Target sequence: MKDAFIASLFHEGVLGGAIYLQSDKVLYRTNKSQLERKYRNLEMPYYRIKRVETGWAFCFPTVTLVMKGGPSYKFIIFNRRRFLTRFQTLKHPPY

Starting binder sequence: DEMLRSYKRYLKSNKRYARIFKRLAKKYKHRSPRKFRRAKFFYRIARDGIETARRLIAEKEAEQ

A model of the two together, with the target as the first chain:
């Protein structure tokens, strides 16, 4: 499995975990046992992502994956520049 | 390993932020309930970041 990006999900607090950029989807995983099953392994296929918004929660860089349907997902992603570069390449592969 | 270096940087940054937010929470505890709660929230974010970074560093180093 490829390297993981440290990512914390904003969902009723903050849930530390990792994002894996797979060929067809963004996969978020966390080992927090109190979460709903959905949020332990959150799959976000690229075709379901409408846009990406960036921001800041004080000093923490954020990335929001705005979905075409359902809720948007807001993360803290420390290595944000590398994440966005790889995300763009995987969502929009070279011709 | 570039990803391992990234995890270690995140750990270091969050340790520093945890100290800052703890100090801010003490400052506002009896002055502003809103600023106190916000400082505590960011302290929790920093602590969560420390825990997560330590876990991923341990997993990455075990792959050596």
């Amino acid at each position: 499995m490829k390297d993981a990006f440290i990512a914390s999900l904003f969902h009723e607090g903050v849930l530390g975990g990792a994002i894996y950029l797979q060929s067809d989807k963004v996969l978020y995983r966390t080992n927090k046992s109190q979460l709903e099953r959905k949020y332990r392994n959150l799959e976000m296929p690229y075709y379901r992502i409408k846009r990406v918004e960036t921001g800041w929660a004080f000093c923490f860089p954020t990335v929001t994956l705005v979905m075409k349907g359902g809720p948007s997902y807001k993360f803290i992603i420390f290595n944000r520049r590398r994440f966005l570069t790889r995300f763009q390449t995987l969502k929009h592969p070279p011709y | 390993d570039e990803m391992l270096r990234s995890y270690k940087r995140y750990l270091k940054s969050n340790k520093r932020y945890a100290r800052i937010f703890k100090r801010l929470a003490k400052k506002y505890k009896h002055r502003s309930p809103r600023k106190f709660r916000r400082a505590k929230f960011f302290y929790r974010i920093a602590r969560d970041g420390i825990e997560t970074a330590r876990r991923l560093i341990a997993e990455k180093e075990a792959e050596q």

The target is a GRAM domain-containing protein from Eubacteriales, and the binder is a 64-residue minibinder with two helices. The site is a largely hydrophobic surface of strands and loops, including target I6, F10, V14, F58, F60, I76 and F78, with charges supplied by target D3, K32 and R82. All structures and binding effects here come from computation, not experiment.

## Step 1: I45L

With I45L, predicted binding is much weaker than for the starting design, which remains the current lead. Binder I45 sits on helix 2 against target F10, V14, F60 and I76. Leucine loses F10, and helix 1 gives up contacts with target C59 and F78, although others form along helix 2. Since both side chains are hydrophobic, the β-branched shape probably matters.

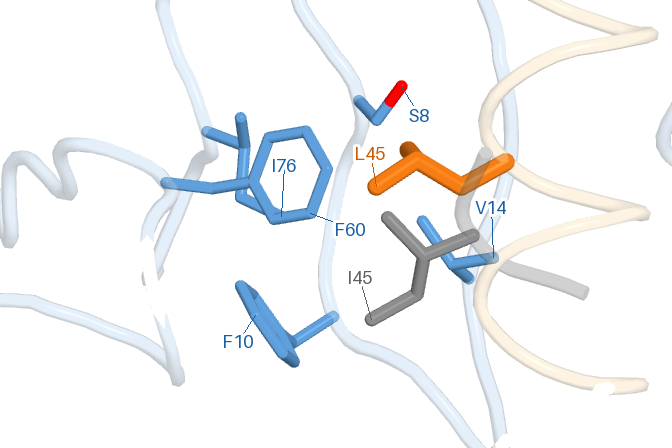
I45L near target F10, V14, F60 and I76, with the old side chain gray, the new one orange and target residues blue. In every panel, a dashed line is a polar contact in that particular model; the description keeps to bonds found in a majority of the models.

## Step 2: Y17N

Y17N, on helix 1, is predicted to diminish binding and is dropped. The tyrosine lies against target C59 and F60, which asparagine hardly reaches. A short polar side chain seems a poor cover for this nonpolar patch.

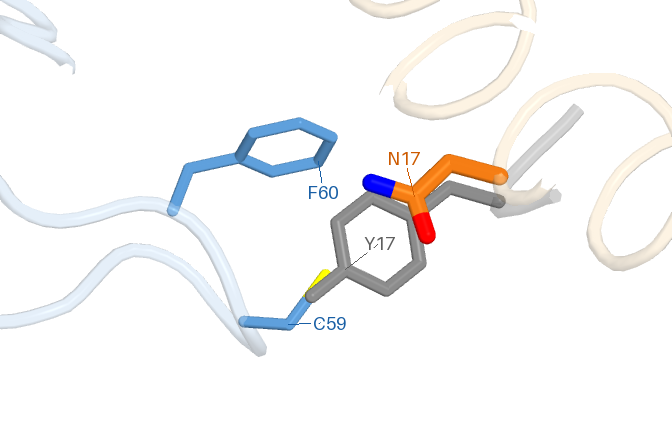
Y17N beside target C59 and F60.

## Step 3: E2P and M3Y

Together, E2P and M3Y give much lower predicted affinity, and neither is kept. Proline removes the salt bridge from binder E2 to target R82. At binder position 3, tyrosine retains methionine's contacts with target D3 and R82 but loses F5. Binder D48 also loses its hydrogen bond to target S8. Either mutation could be responsible.

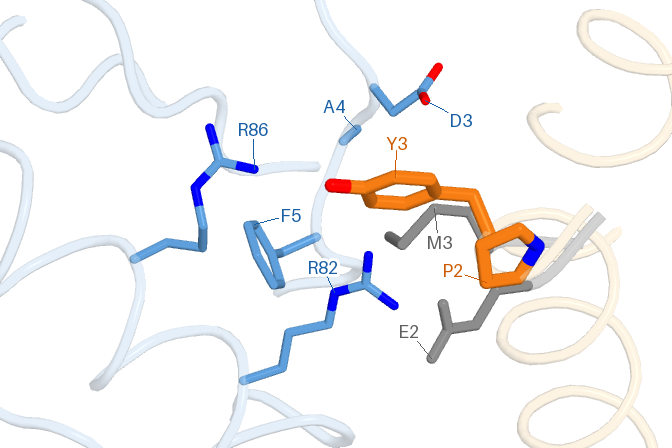
E2P and M3Y with target D3, F5 and R82.

## Step 4: F42Y and E51A

Pairing F42Y with E51A on helix 2 is expected to reduce affinity sharply, so the lead stands. Tyrosine meets target A57, F58 and F60 as phenylalanine does, whereas alanine gives up the salt bridge to target K32. The hydrogen bond from binder D48 to target S8 also disappears. The lost charge pair is a plausible cause, but E51A is not tested alone.

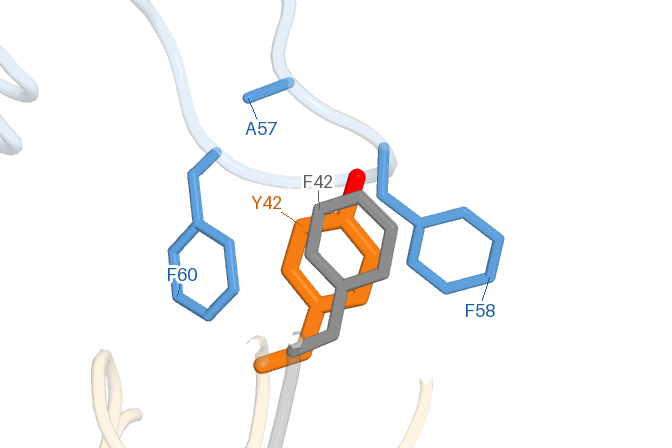
F42Y beside target A57, F58 and F60.

## Step 5: E2D

Predicted binding is weaker with E2D, which is set aside. Aspartate keeps the negative charge but is one methylene shorter, and the salt bridge to target R82 gives way to a glancing contact. This suggests that a charge here is of little use unless the side chain engages the arginine.

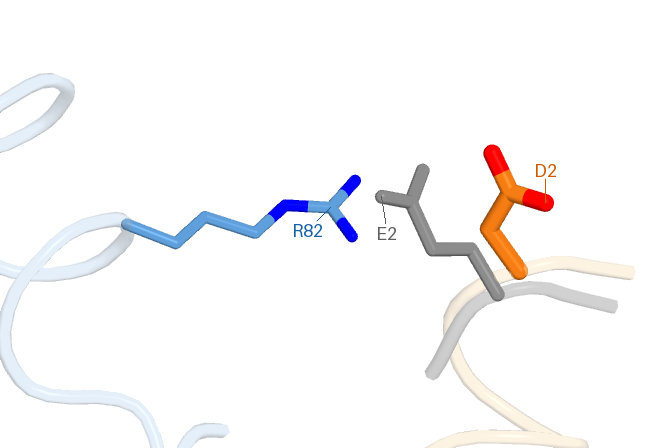
E2D next to target R82.

## Step 6: F42Y and K60R

F42Y combined with K60R is predicted to boost binding, and both mutations enter the current lead. Binder position 42 keeps the same neighbors. Near the end of helix 2, arginine preserves lysine's salt bridge to target D3 and adds a hydrogen bond to the backbone of target K2, while binder L56 picks up target A18. Arginine's extra hydrogen-bond donors may explain the gain, though the pair shares the credit.

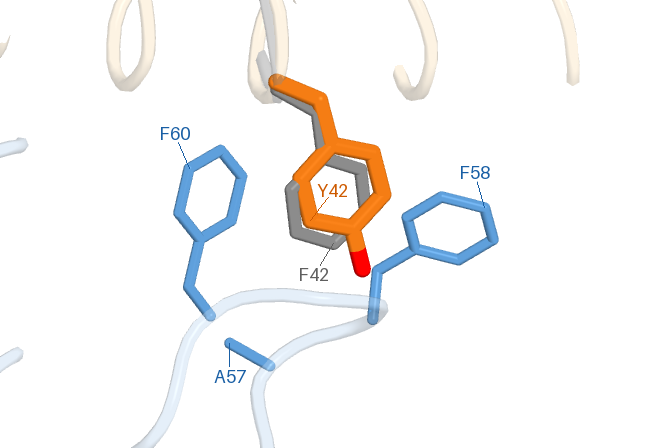
F42Y with target A57, F58 and F60.

## Step 7: M3Y

On its own, M3Y leaves predicted affinity about level and is not adopted. The ring keeps methionine's contacts with target D3 and F5 and trades target R82 for A4, apparently an even exchange.

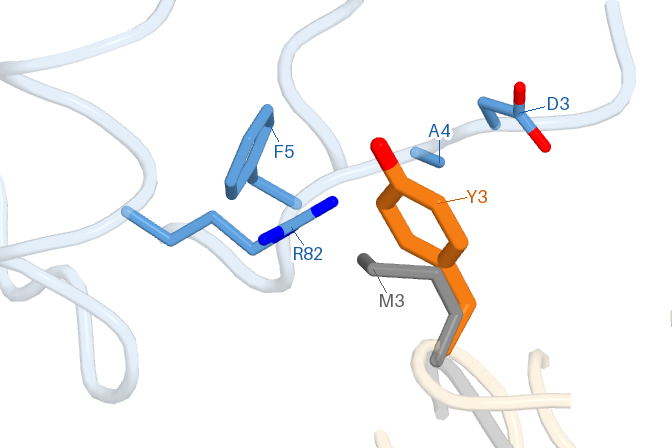
M3Y among target D3, A4, F5 and R82.

## Step 8: Y10I

Predicted affinity is higher with Y10I, which joins the current lead. Both side chains reach from helix 1 to target I6 and F78, so the differences lie around them. Binder N14 now meets target F78, binder F41 meets target G13, and binder R44 meets target V14, while some other contacts lapse. The smaller hydrophobic residue may let the helices settle more favorably.

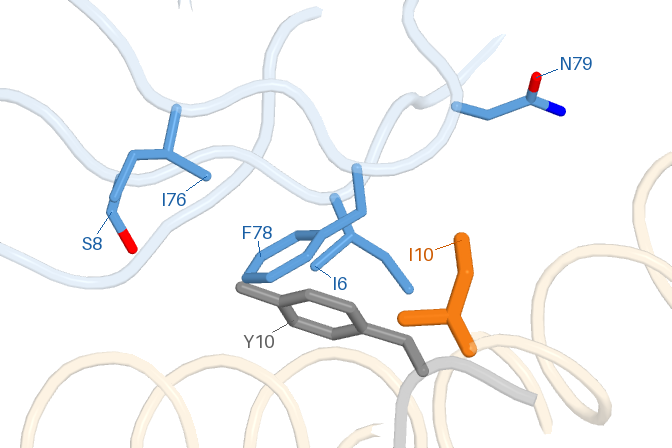
Y10I near target I6, I76 and F78.

## Step 9: N14H

N14H makes predicted binding much weaker and is rejected. Asparagine and histidine both rest against target F78, so the contacts do not explain the loss. The larger ring may fit poorly at this point on helix 1.

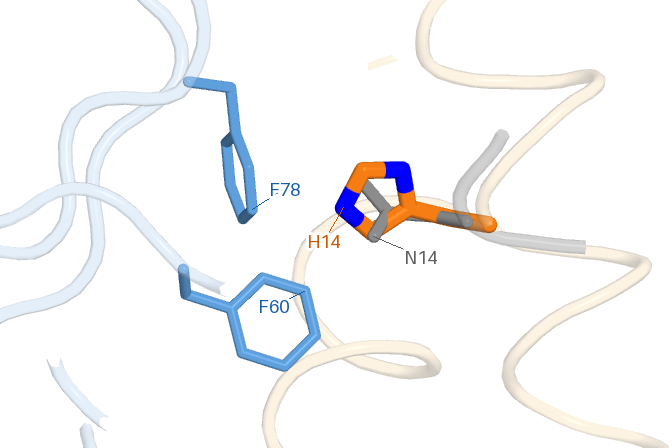
N14H beside target F60 and F78.

## Step 10: R44Q

R44Q has little effect on predicted affinity, and the lead is unchanged. Glutamine leans on target V14 as arginine does, which suggests that this helix 2 contact needs no positive charge.

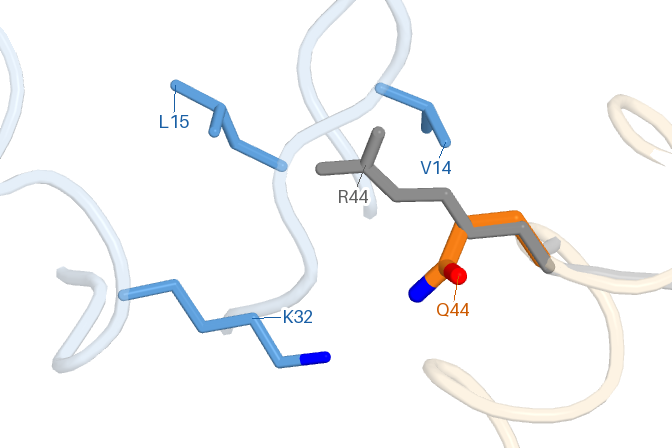
R44Q with target V14, L15 and K32.

## Step 11: I10V and A53K

I10V with A53K is expected to reduce affinity greatly, and both are discarded. In the lead, binder I10 contacts target I6 and F78, and binder A53 only grazes target I6. The variant cannot be placed reliably on the target, so its contacts are unknown. Valine may underfill its space, or lysine may crowd a nonpolar region with a long, charged side chain.

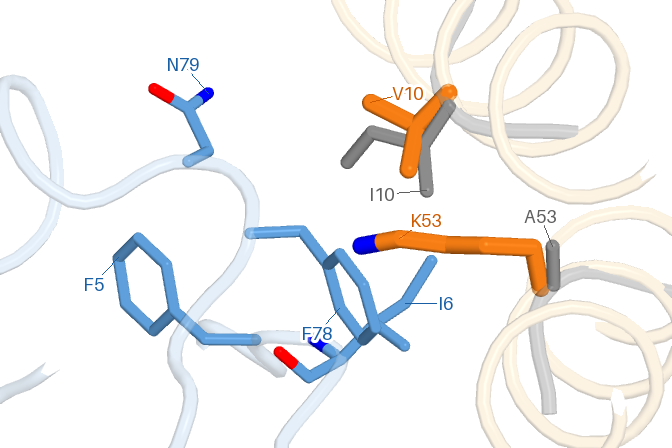
I10V and A53K, laid onto the earlier design's pose, near target F5, I6, F78 and N79.

## Step 12: I45V

With I45V, predicted binding is about the same, and the lead keeps isoleucine. Valine holds the contacts that isoleucine now makes with target V14, F60, I76 and F78. Set beside leucine's result on the starting design, this supports a preference for β-branching.

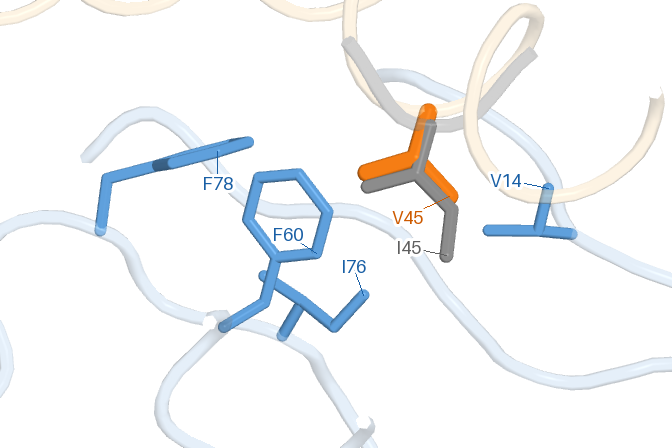
I45V among target V14, F60, I76 and F78.

## Step 13: S6D

S6D produces no clear shift in predicted affinity and is left out. Aspartate keeps serine's hydrogen bond to target N79 and adds a salt bridge to target R82, but binder M3 loses touch with that arginine. The gain and loss may cancel, and surface salt bridges often contribute little because water competes for both charges.

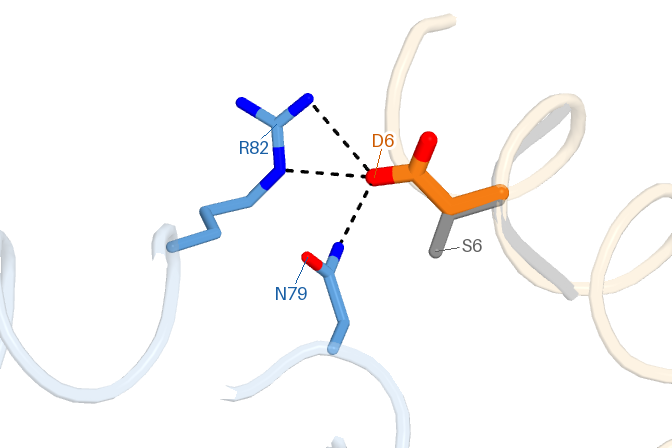
S6D beside target N79 and R82.

## Step 14: R9V and Y42L

R9V and Y42L together leave predicted binding essentially unchanged, so neither is carried forward. Binder R9 only brushes target N79, and valine finds no lasting partner. Leucine at position 42 covers target F58 and F60 as tyrosine does, so an aromatic ring appears optional there.

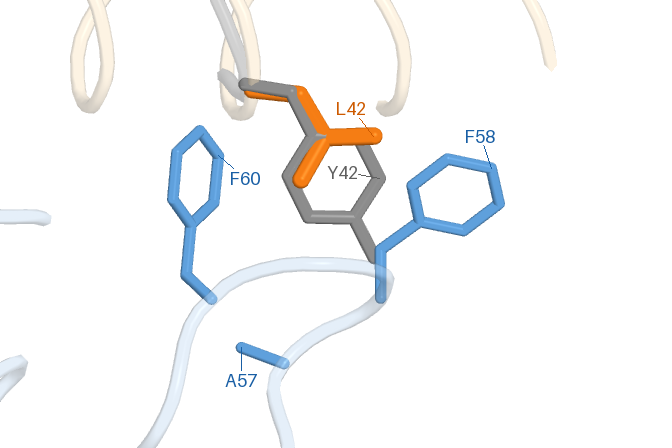
Y42L near target A57, F58 and F60.

## Step 15: R44Q and I45V

Combining R44Q and I45V gives predicted affinity similar to that of the current lead, which stays. Glutamine still touches target V14, and valine still sits among target V14, F60, I76 and F78. Mutations that are neutral separately prove neutral together.

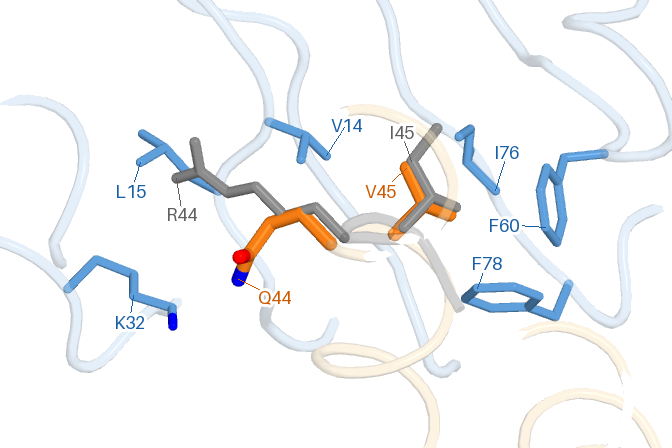
R44Q and I45V with target V14, F60, I76 and F78.

## Step 16: E2S and R44Q

E2S plus R44Q is predicted to leave binding much as it is, and the pair is not kept. Serine replaces glutamate's salt bridge to target R82 with a hydrogen bond, and glutamine maintains the contact with target V14. A neutral partner for the target arginine seems sufficient in this lead.

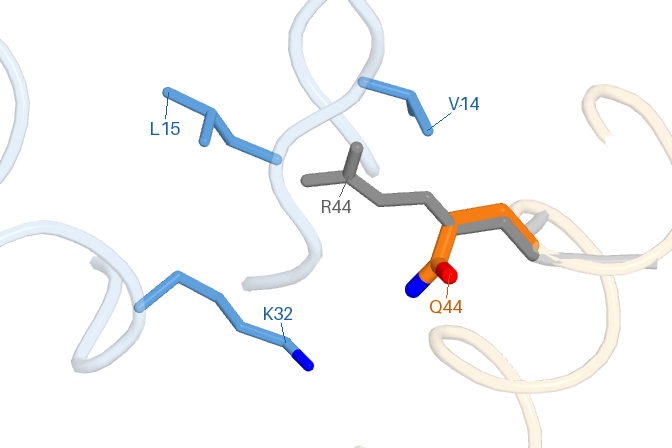
R44Q near target V14, L15 and K32.

## Step 17: E63Y

Predicted affinity holds steady with E63Y, and the lead keeps glutamate. Binder E63, at the end of helix 2, only skims target M1, and tyrosine makes no stable contact. The position appears too peripheral for a ring to help.

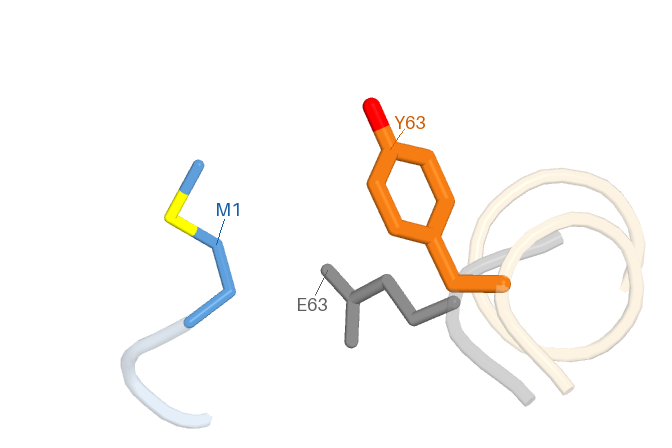
E63Y and target M1.

## Step 18: E2Q

E2Q is not expected to alter affinity appreciably and is passed over. Glutamine has glutamate's length without its charge, and turns the salt bridge with target R82 into a hydrogen bond. As with serine, keeping a polar contact seems to count for more than keeping the charge.

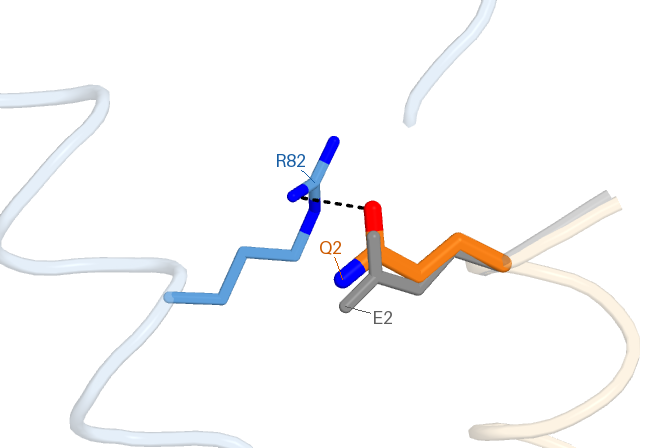
E2Q beside target R82.

## Step 19: M3Y

On the current lead, M3Y is expected to enhance affinity, and it is kept. Methionine touches target F5 and R82. Tyrosine retains both, and also rests against target D3 and hydrogen-bonds to it. Elsewhere, binder L56 gains target I6 and binder R44 leaves target V14. The same mutation is neutral in step 7, where the lead differs only at position 10, so Y10I may position the helix to make better use of the ring.

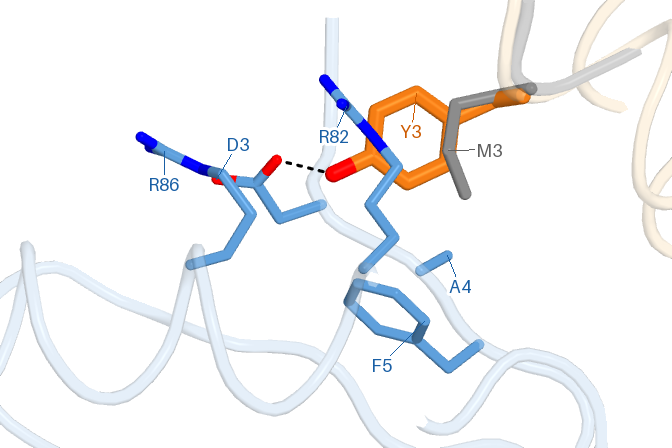
M3Y with target D3, F5 and R82.

## The final design

The best design carries M3Y, Y10I, F42Y and K60R. Its predicted binding is much stronger than the starting design's, and its interface is modelled with confidence.

Final binder sequence: DEYLRSYKRILKSNKRYARIFKRLAKKYKHRSPRKFRRAKFYYRIARDGIETARRLIAEREAEQ

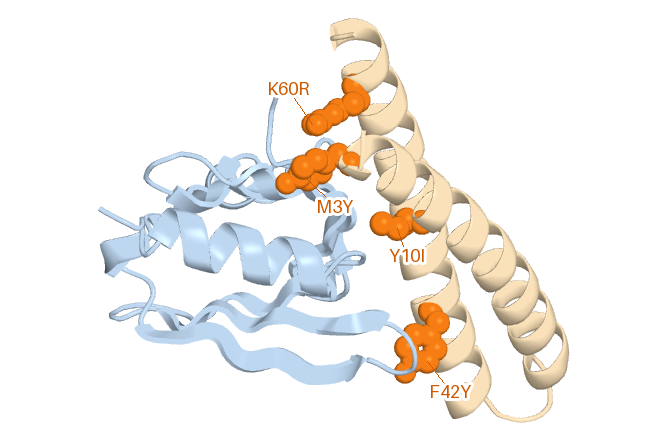
The final complex, with the target pale blue, the binder pale orange and side chains that differ from the start as orange spheres.

## What this target wants

The predictions favor a closely fitted hydrophobic face spread over both helices. Binder position 45 does best with a β-branched residue, isoleucine or valine, against target V14, F60, I76 and F78. Position 10 prefers isoleucine to tyrosine against target I6 and F78. Binder Y17, F21 and Y42 cover the target's F58 to F60 stretch, with leucine apparently acceptable at 42, while binder F41 covers target F10.

Polar contacts surround this core. Binder D48 and E51 pair with target K32, and binder S6 bonds to target N79. Binder Y7, D48, T52 and R60 hydrogen-bond to the target backbone, though none is tested in isolation. Position 2 accepts glutamate, glutamine or serine, each able to engage target R82, and tyrosine at position 3 is favored once I10 is present.

The predictions argue against leucine at binder position 45, histidine at 14, asparagine at 17 and aspartate at 2. E2P, E51A, I10V and A53K also deserve caution, although each appears only in an unfavorable pair. Adding a salt bridge at position 6 or a ring at position 63 brings no clear predicted gain.